Student: How does a binder grip a surface where greasy aromatic rings sit among polar side chains and exposed backbone?

Tutor: It has to cover the rings without burying polar groups that lack partners. Here the target is a tail fiber assembly protein from Paenibacillus, and the binder is a helical miniprotein of 78 residues. All structures, and all verdicts on binding, are computed rather than measured.

Student: These are the sequences.

Target: MSKIGPKVYYRKTTGEVIYITSQVESPWAVETTKEQDMGFYPQLKGFDPEQVDVLKLEFDKYTEDFTRAKSYWVNPDTGKLEFAYVDTGESKPDYQAPLTEQVSDLKARQDSTEAALLALMDVTKA

Starting binder: GFLEEAIKILFIAIMMMLKGRNDPEFRKLVREVKERLSEEELIEALDQVAEEVDPKDPTFYLAINELYQEIKELKKQQ

The two are predicted to dock like this:
Amino acid sequence: MSKIGPKVYYRKTTGEVIYITSQVESPWAVETTKEQDMGFYPQLKGFDPEQVDVLKLEFDKYTEDFTRAKSYWVNPDTGKLEFAYVDTGESKPDYQAPLTEQVSDLKARQDSTEAALLALMDVTKA
Amino acid sequence: GFLEEAIKILFIAIMMMLKGRNDPEFRKLVREVKERLSEEELIEALDQVAEEVDPKDPTFYLAINELYQEIKELKKQQ
Repeated sequence: MSKIGPKVYYRKTTGEVIYITSQVESPWAVETTKEQDMGFYPQLKGFDPEQVDVLKLEFDKYTEDFTRAKSYWVNPDTGKLEFAYVDTGESKPDYQAPLTEQVSDLKARQDSTEAALLALMDVTKA
Repeated sequence: GFLEEAIKILFIAIMMMLKGRNDPEFRKLVREVKERLSEEELIEALDQVAEEVDPKDPTFYLAINELYQEIKELKKQQ
């Protein structure tokens, strides 16, 4: 079994997501080019390839974020996928970094604080 | 037997997907294949289809994988 993550096709200038390919876990998983994908998927037909970009994701990445989000886009300034998890009723969604990354960052800060505390405790015992 | 017929049906399904064709009567045959074969038998059938397509054109594999995903989804509902 080989694994290929989803691909997020979006408009370069606006970050609007056009189509997300399904991730694949199968014996026949194969890498494809943007041109090949744009020729195969009906959702991508009719777009100018020079106006479309692709963001390749790792297998299973952001699955929970996609499930929980109300909308998403690729921020054209950073090239990163962002999610809006609440419907504010406004025309502009409240986009933010994936919650899964935010939780991971908070855990890393917590671990760093714990390590600093342990080091401080070790110094006071010496 | 039925496995050989399933290979033919799945091969035609792949070709129809590549041409963008949708035939309701043929979709019924594909659904019957998906329901009657085990996942292992469906993998074996799709392996045979994969041997018959041009390996230099990965779009055949896109079609095979889309069909395989449809099969897996159907099997979950059973």

Would A50Y+N65V make the binder better?

Tutor: Probably not; it looks far worse. Binder A50 only grazes target W28, while N65 packs against target V24 and W28 and hydrogen-bonds to S26 and the W28 backbone. Valine's side chain cannot make those bonds, and tyrosine may crowd the ring. The mutant has no reliable pose to distinguish these explanations.

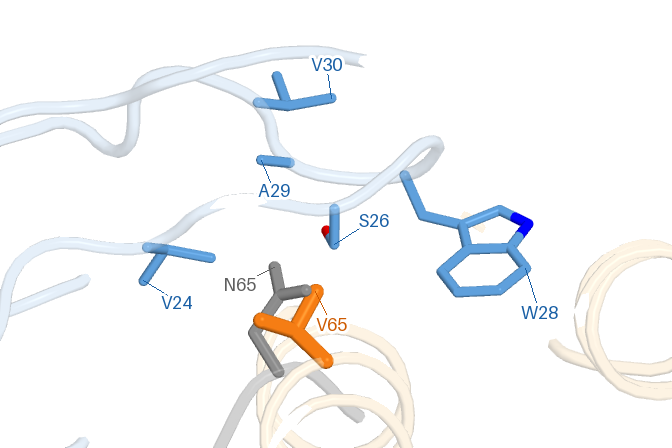
N65V near target V24, S26 and W28, with the old side chain gray, the new one orange and target residues blue. The close-ups each come from a single predicted structure, whose polar contacts are dashed; the discussion ignores those that don't recur across predictions.

Student: What is the impact of E5D+I64A?

Tutor: Predicted binding weakens, and the docking becomes uncertain. Binder E5 has no steady target contact, whereas I64 rests against target W28. Shrinking it to alanine plausibly removes support for the ring, though neither substitution appears alone.

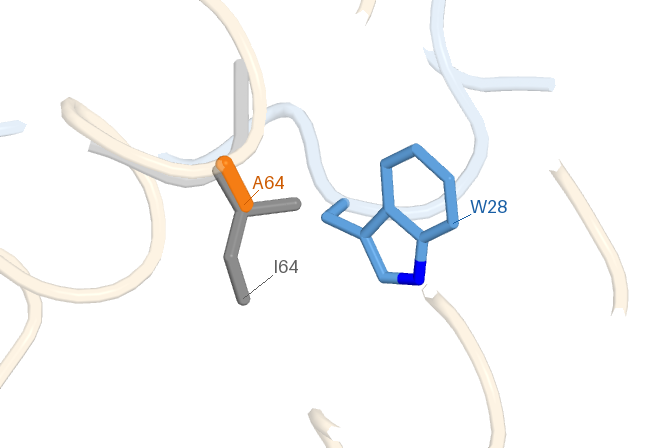
I64A beside target W28.

Student: Good or bad for binding: A63H+N65D?

Tutor: Bad, by prediction. Binder H63 touches target F40 as alanine does. D65 retains target V24 and S26 but loses both the packing and the backbone bond to W28, perhaps because aspartate lacks asparagine's hydrogen-bond donor. Binder L18 also leaves target F40, and binder P58 leaves target V30.

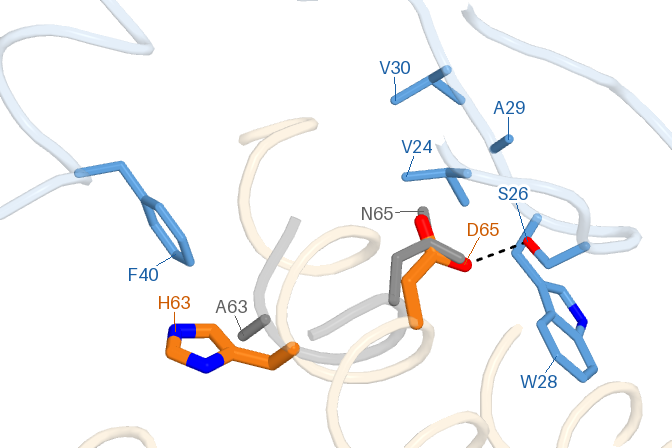
N65D and A63H with target V24, S26, W28 and F40.

Student: How does M17L+A50I rank against the running best?

Tutor: The mutant appears stronger and becomes the running best. Binder I50 packs on target W28, which alanine hardly reaches, while L17 brushes target F40, where methionine has no lasting contact. Binder Y61 also gains target W28, although binder N65 and P58 lose some packing. Better coverage of the tryptophan is a plausible reason, but the substitutions share the credit.

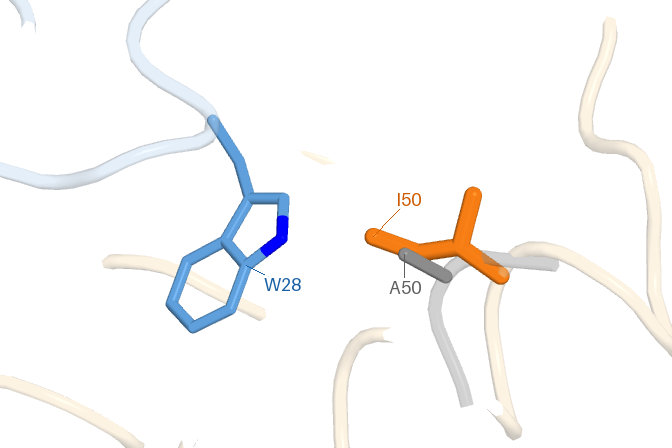
A50I beside target W28.

Student: Would L18M+Y68E improve it?

Tutor: Probably not; it looks much worse, with no trustworthy pose. In the running best, L18 lies against target F40, and Y68 against target S26 and W28. Glutamate would replace an aromatic face with a charge, and methionine is floppier than leucine; either could contribute.

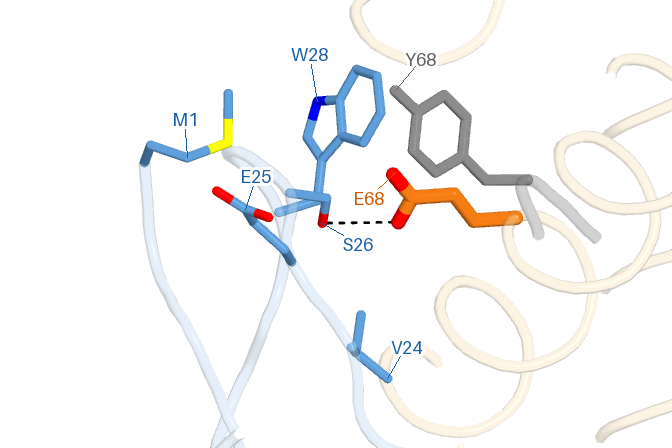
Y68E near target S26 and W28.

Student: What does I43V do to binding strength?

Tutor: It is predicted to stay about the same. Both side chains pack on target W28, so isoleucine's extra carbon seems dispensable. The running best keeps I43.

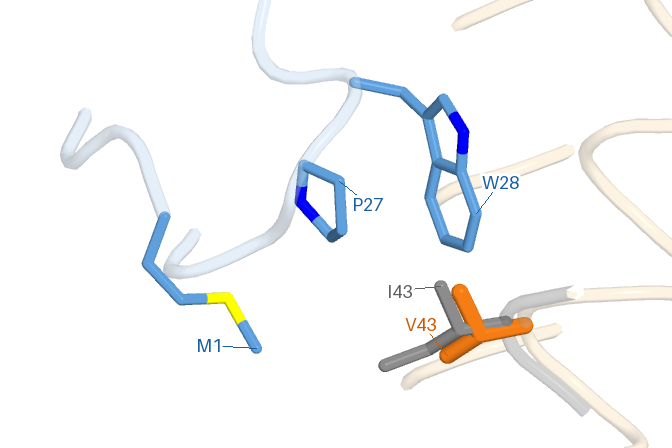
I43V near target P27 and W28.

Student: Is L62Y good or bad?

Tutor: Very bad, in the model. Binder L62 packs on target T32 and F40. Tyrosine retains those, reaches target Y41 and hydrogen-bonds to T32 and D37, while binder I43 gains target P27. However, binder L18 and A63 both lose target F40. The larger ring may disturb the surrounding fit: new contacts need not mean a better interface.

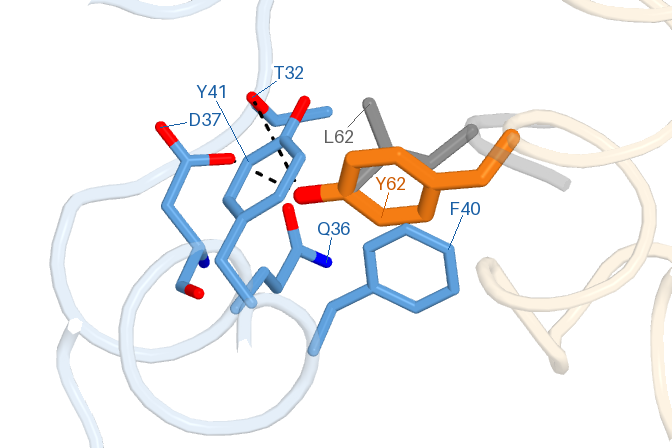
L62Y among target T32, D37, F40 and Y41.

Student: Which binds more strongly, L46K+E66I or the running best?

Tutor: The running best, by a wide predicted margin; the mutant finds no convincing placement. Binder L46 packs on target W28, and E66 on target F40. Lysine could force a charge into a greasy cluster, and isoleucine could fit differently from glutamate, but their effects cannot be separated.

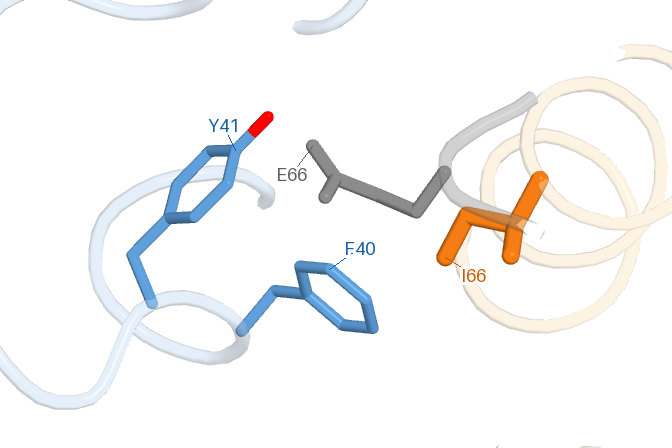
E66I near target F40 and Y41.

Student: Would D47V make a better binder?

Tutor: Probably not; it looks unchanged. Binder D47 hydrogen-bonds to target W28, whereas valine packs against it, and binder E66 gains a bond to target Y41. These changes may offset one another. D47 stays.

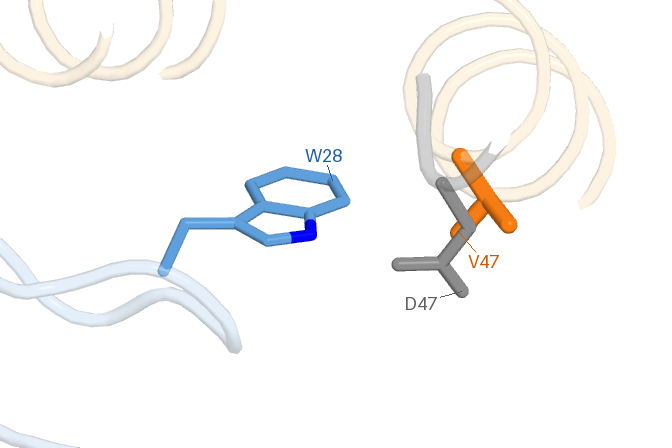
D47V beside target W28.

Student: How does Q69N affect binding?

Tutor: Predicted strength increases. Binder Q69 merely skims target E25, while N69 hydrogen-bonds to the backbone of target Q23. The shorter side chain apparently holds its amide at a better distance, with less flexibility to lose. Q69N joins the running best.

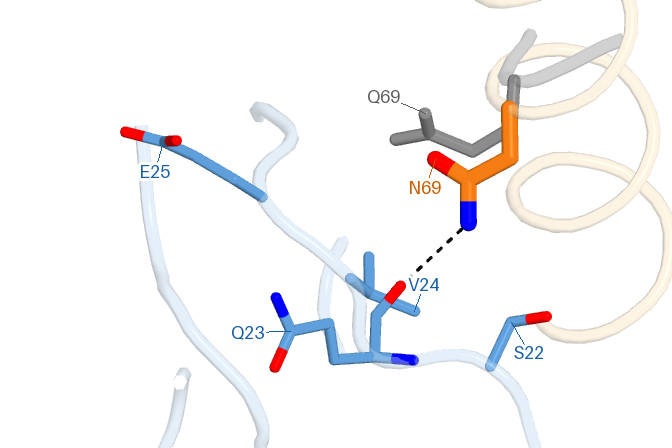
Q69N near target Q23 and E25.

Student: Good or bad: P58R+L62R?

Tutor: Bad, with a large predicted loss. Binder position 58 switches from target Q36 to V30. R62 keeps leucine's contact with target F40, packs on Y41 and hydrogen-bonds to T32 and Y41, but approaches the like charge of target K7. Repulsion and bulk may both hurt, as might losing the rigid proline.

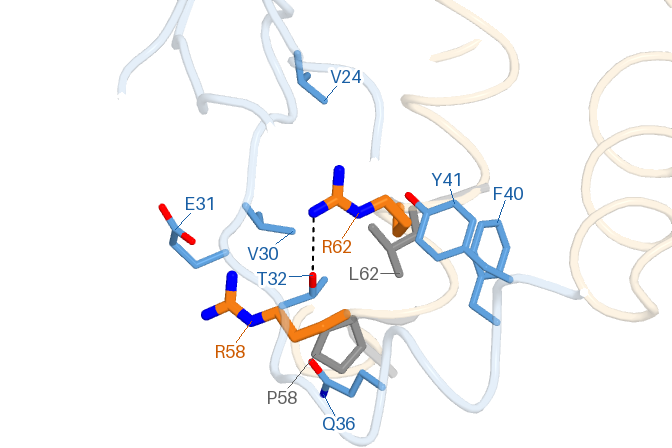
L62R and P58R near target V30, T32, Q36, F40 and Y41.

Student: Where does I50V+Y68N rank against the running best?

Tutor: Far below it, as modelled. Binder V50 scarcely reaches target W28, which isoleucine packs against. N68 retains tyrosine's contact with target W28 but loses S26. Binder K72 gains a bond to the target E25 backbone, yet that seemingly cannot repay the thinner packing from two smaller side chains.

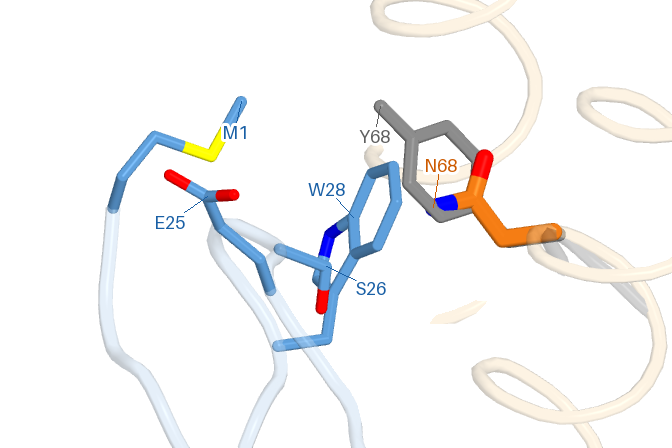
Y68N near target S26 and W28.

Student: Would E66D help?

Tutor: Probably not; it looks far worse. Binder E66 packs on target F40, but aspartate only grazes it, and binder P58 loses target Q36. With the charge unchanged, the likely issue is reach: glutamate's extra methylene offers the ring a nonpolar surface.

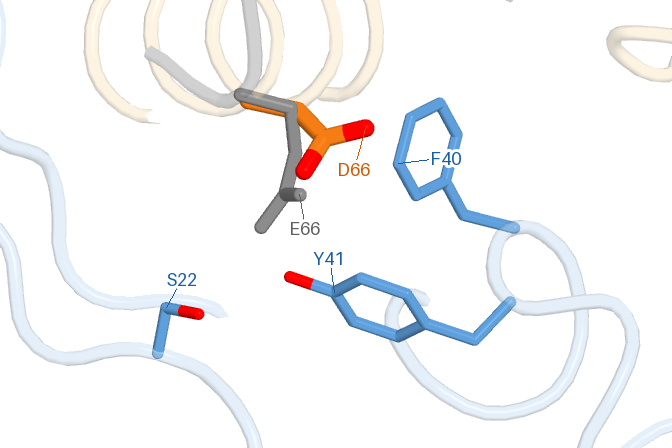
E66D near target F40 and Y41.

Student: What is the effect of I43V+N65L?

Tutor: Computed binding drops sharply, leaving no dependable pose. I43V alone preserves packing on target W28 and is neutral in an earlier background, so suspicion falls on N65L. Leucine resembles asparagine in size, but its side chain cannot hydrogen-bond to target S26 or the W28 backbone.

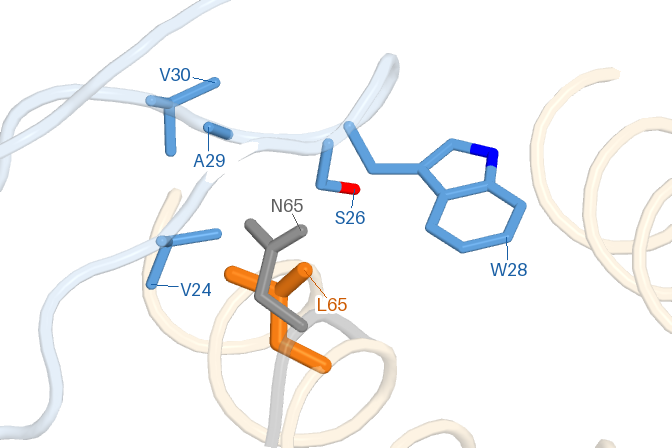
N65L near target V24, S26 and W28.

Student: Is N22W+Y61L good or bad for binding?

Tutor: Good, according to the prediction, and both substitutions enter the running best. Binder N22, in a loop, has no steady target contact; tryptophan spreads across target F40, Y41 and P42. L61 keeps tyrosine's contact with target V30 but gives up W28. Binder L17 now packs on target F40 and binder L62 on target Y41, while binder P58 loses target Q36. The broader hydrophobic cover probably helps, though neither substitution is isolated.

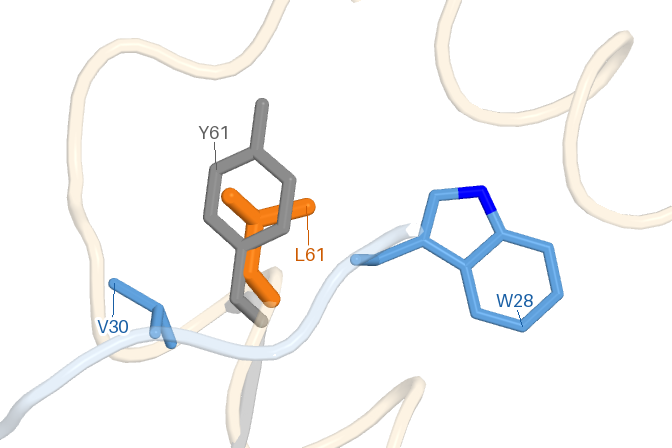
Y61L near target W28 and V30.

Student: Which is stronger, L3F+T59V or the running best?

Tutor: Neither; they look equivalent. Binder position 3 has no steady target contact with either side chain. V59 packs on target F40 like the similarly shaped threonine and adds Q36, without evident benefit. Neither substitution is kept.

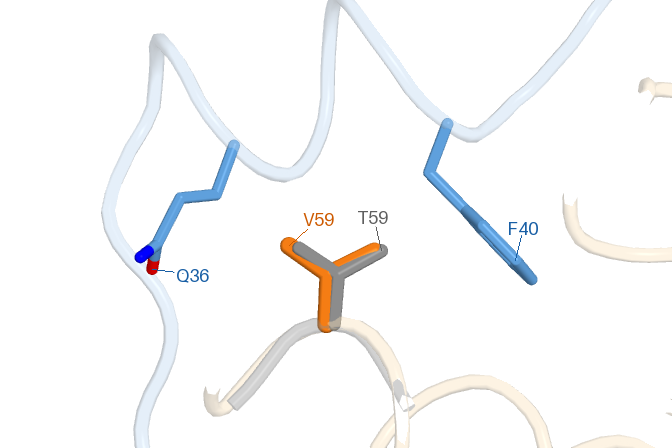
T59V near target Q36 and F40.

Student: Which design comes out best overall?

Tutor: The one carrying M17L+N22W+A50I+Y61L+Q69N. It is predicted to bind far better than the start, with a confidently modelled interface.

Final binder: GFLEEAIKILFIAIMMLLKGRWDPEFRKLVREVKERLSEEELIEALDQVIEEVDPKDPTFLLAINELYNEIKELKKQQ

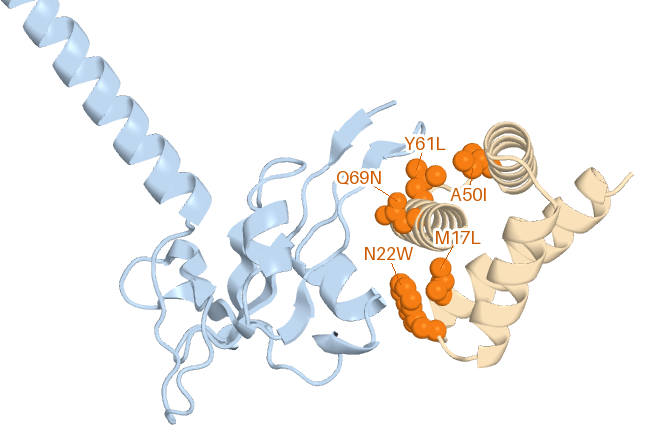
The final complex, with the target pale blue, the binder pale orange and side chains that differ from the start as orange spheres.

Student: So what does this target want from a binder?

Tutor: The predictions favor close packing around two aromatic patches. Target W28 is enclosed by binder I43, L46, I50, I64 and Y68; valine is tolerated at 43, and can replace the hydrogen-bonding D47. Target F40 and its neighbors take binder L17, L18, W22, T59, L62, A63 and E66, with leucine preferred to tyrosine at 62 and glutamate to aspartate at 66.

Between the patches, the predictions favor short amides: binder N65 for target S26 and the W28 backbone, and binder N69 for the target Q23 backbone. They argue against enlarging 62 or shortening 66. With less certainty, since the substitutions come in pairs, they also discourage replacing N65, trimming the side chains at 50, 64 and 68, and placing charges at 46, 62 or 68.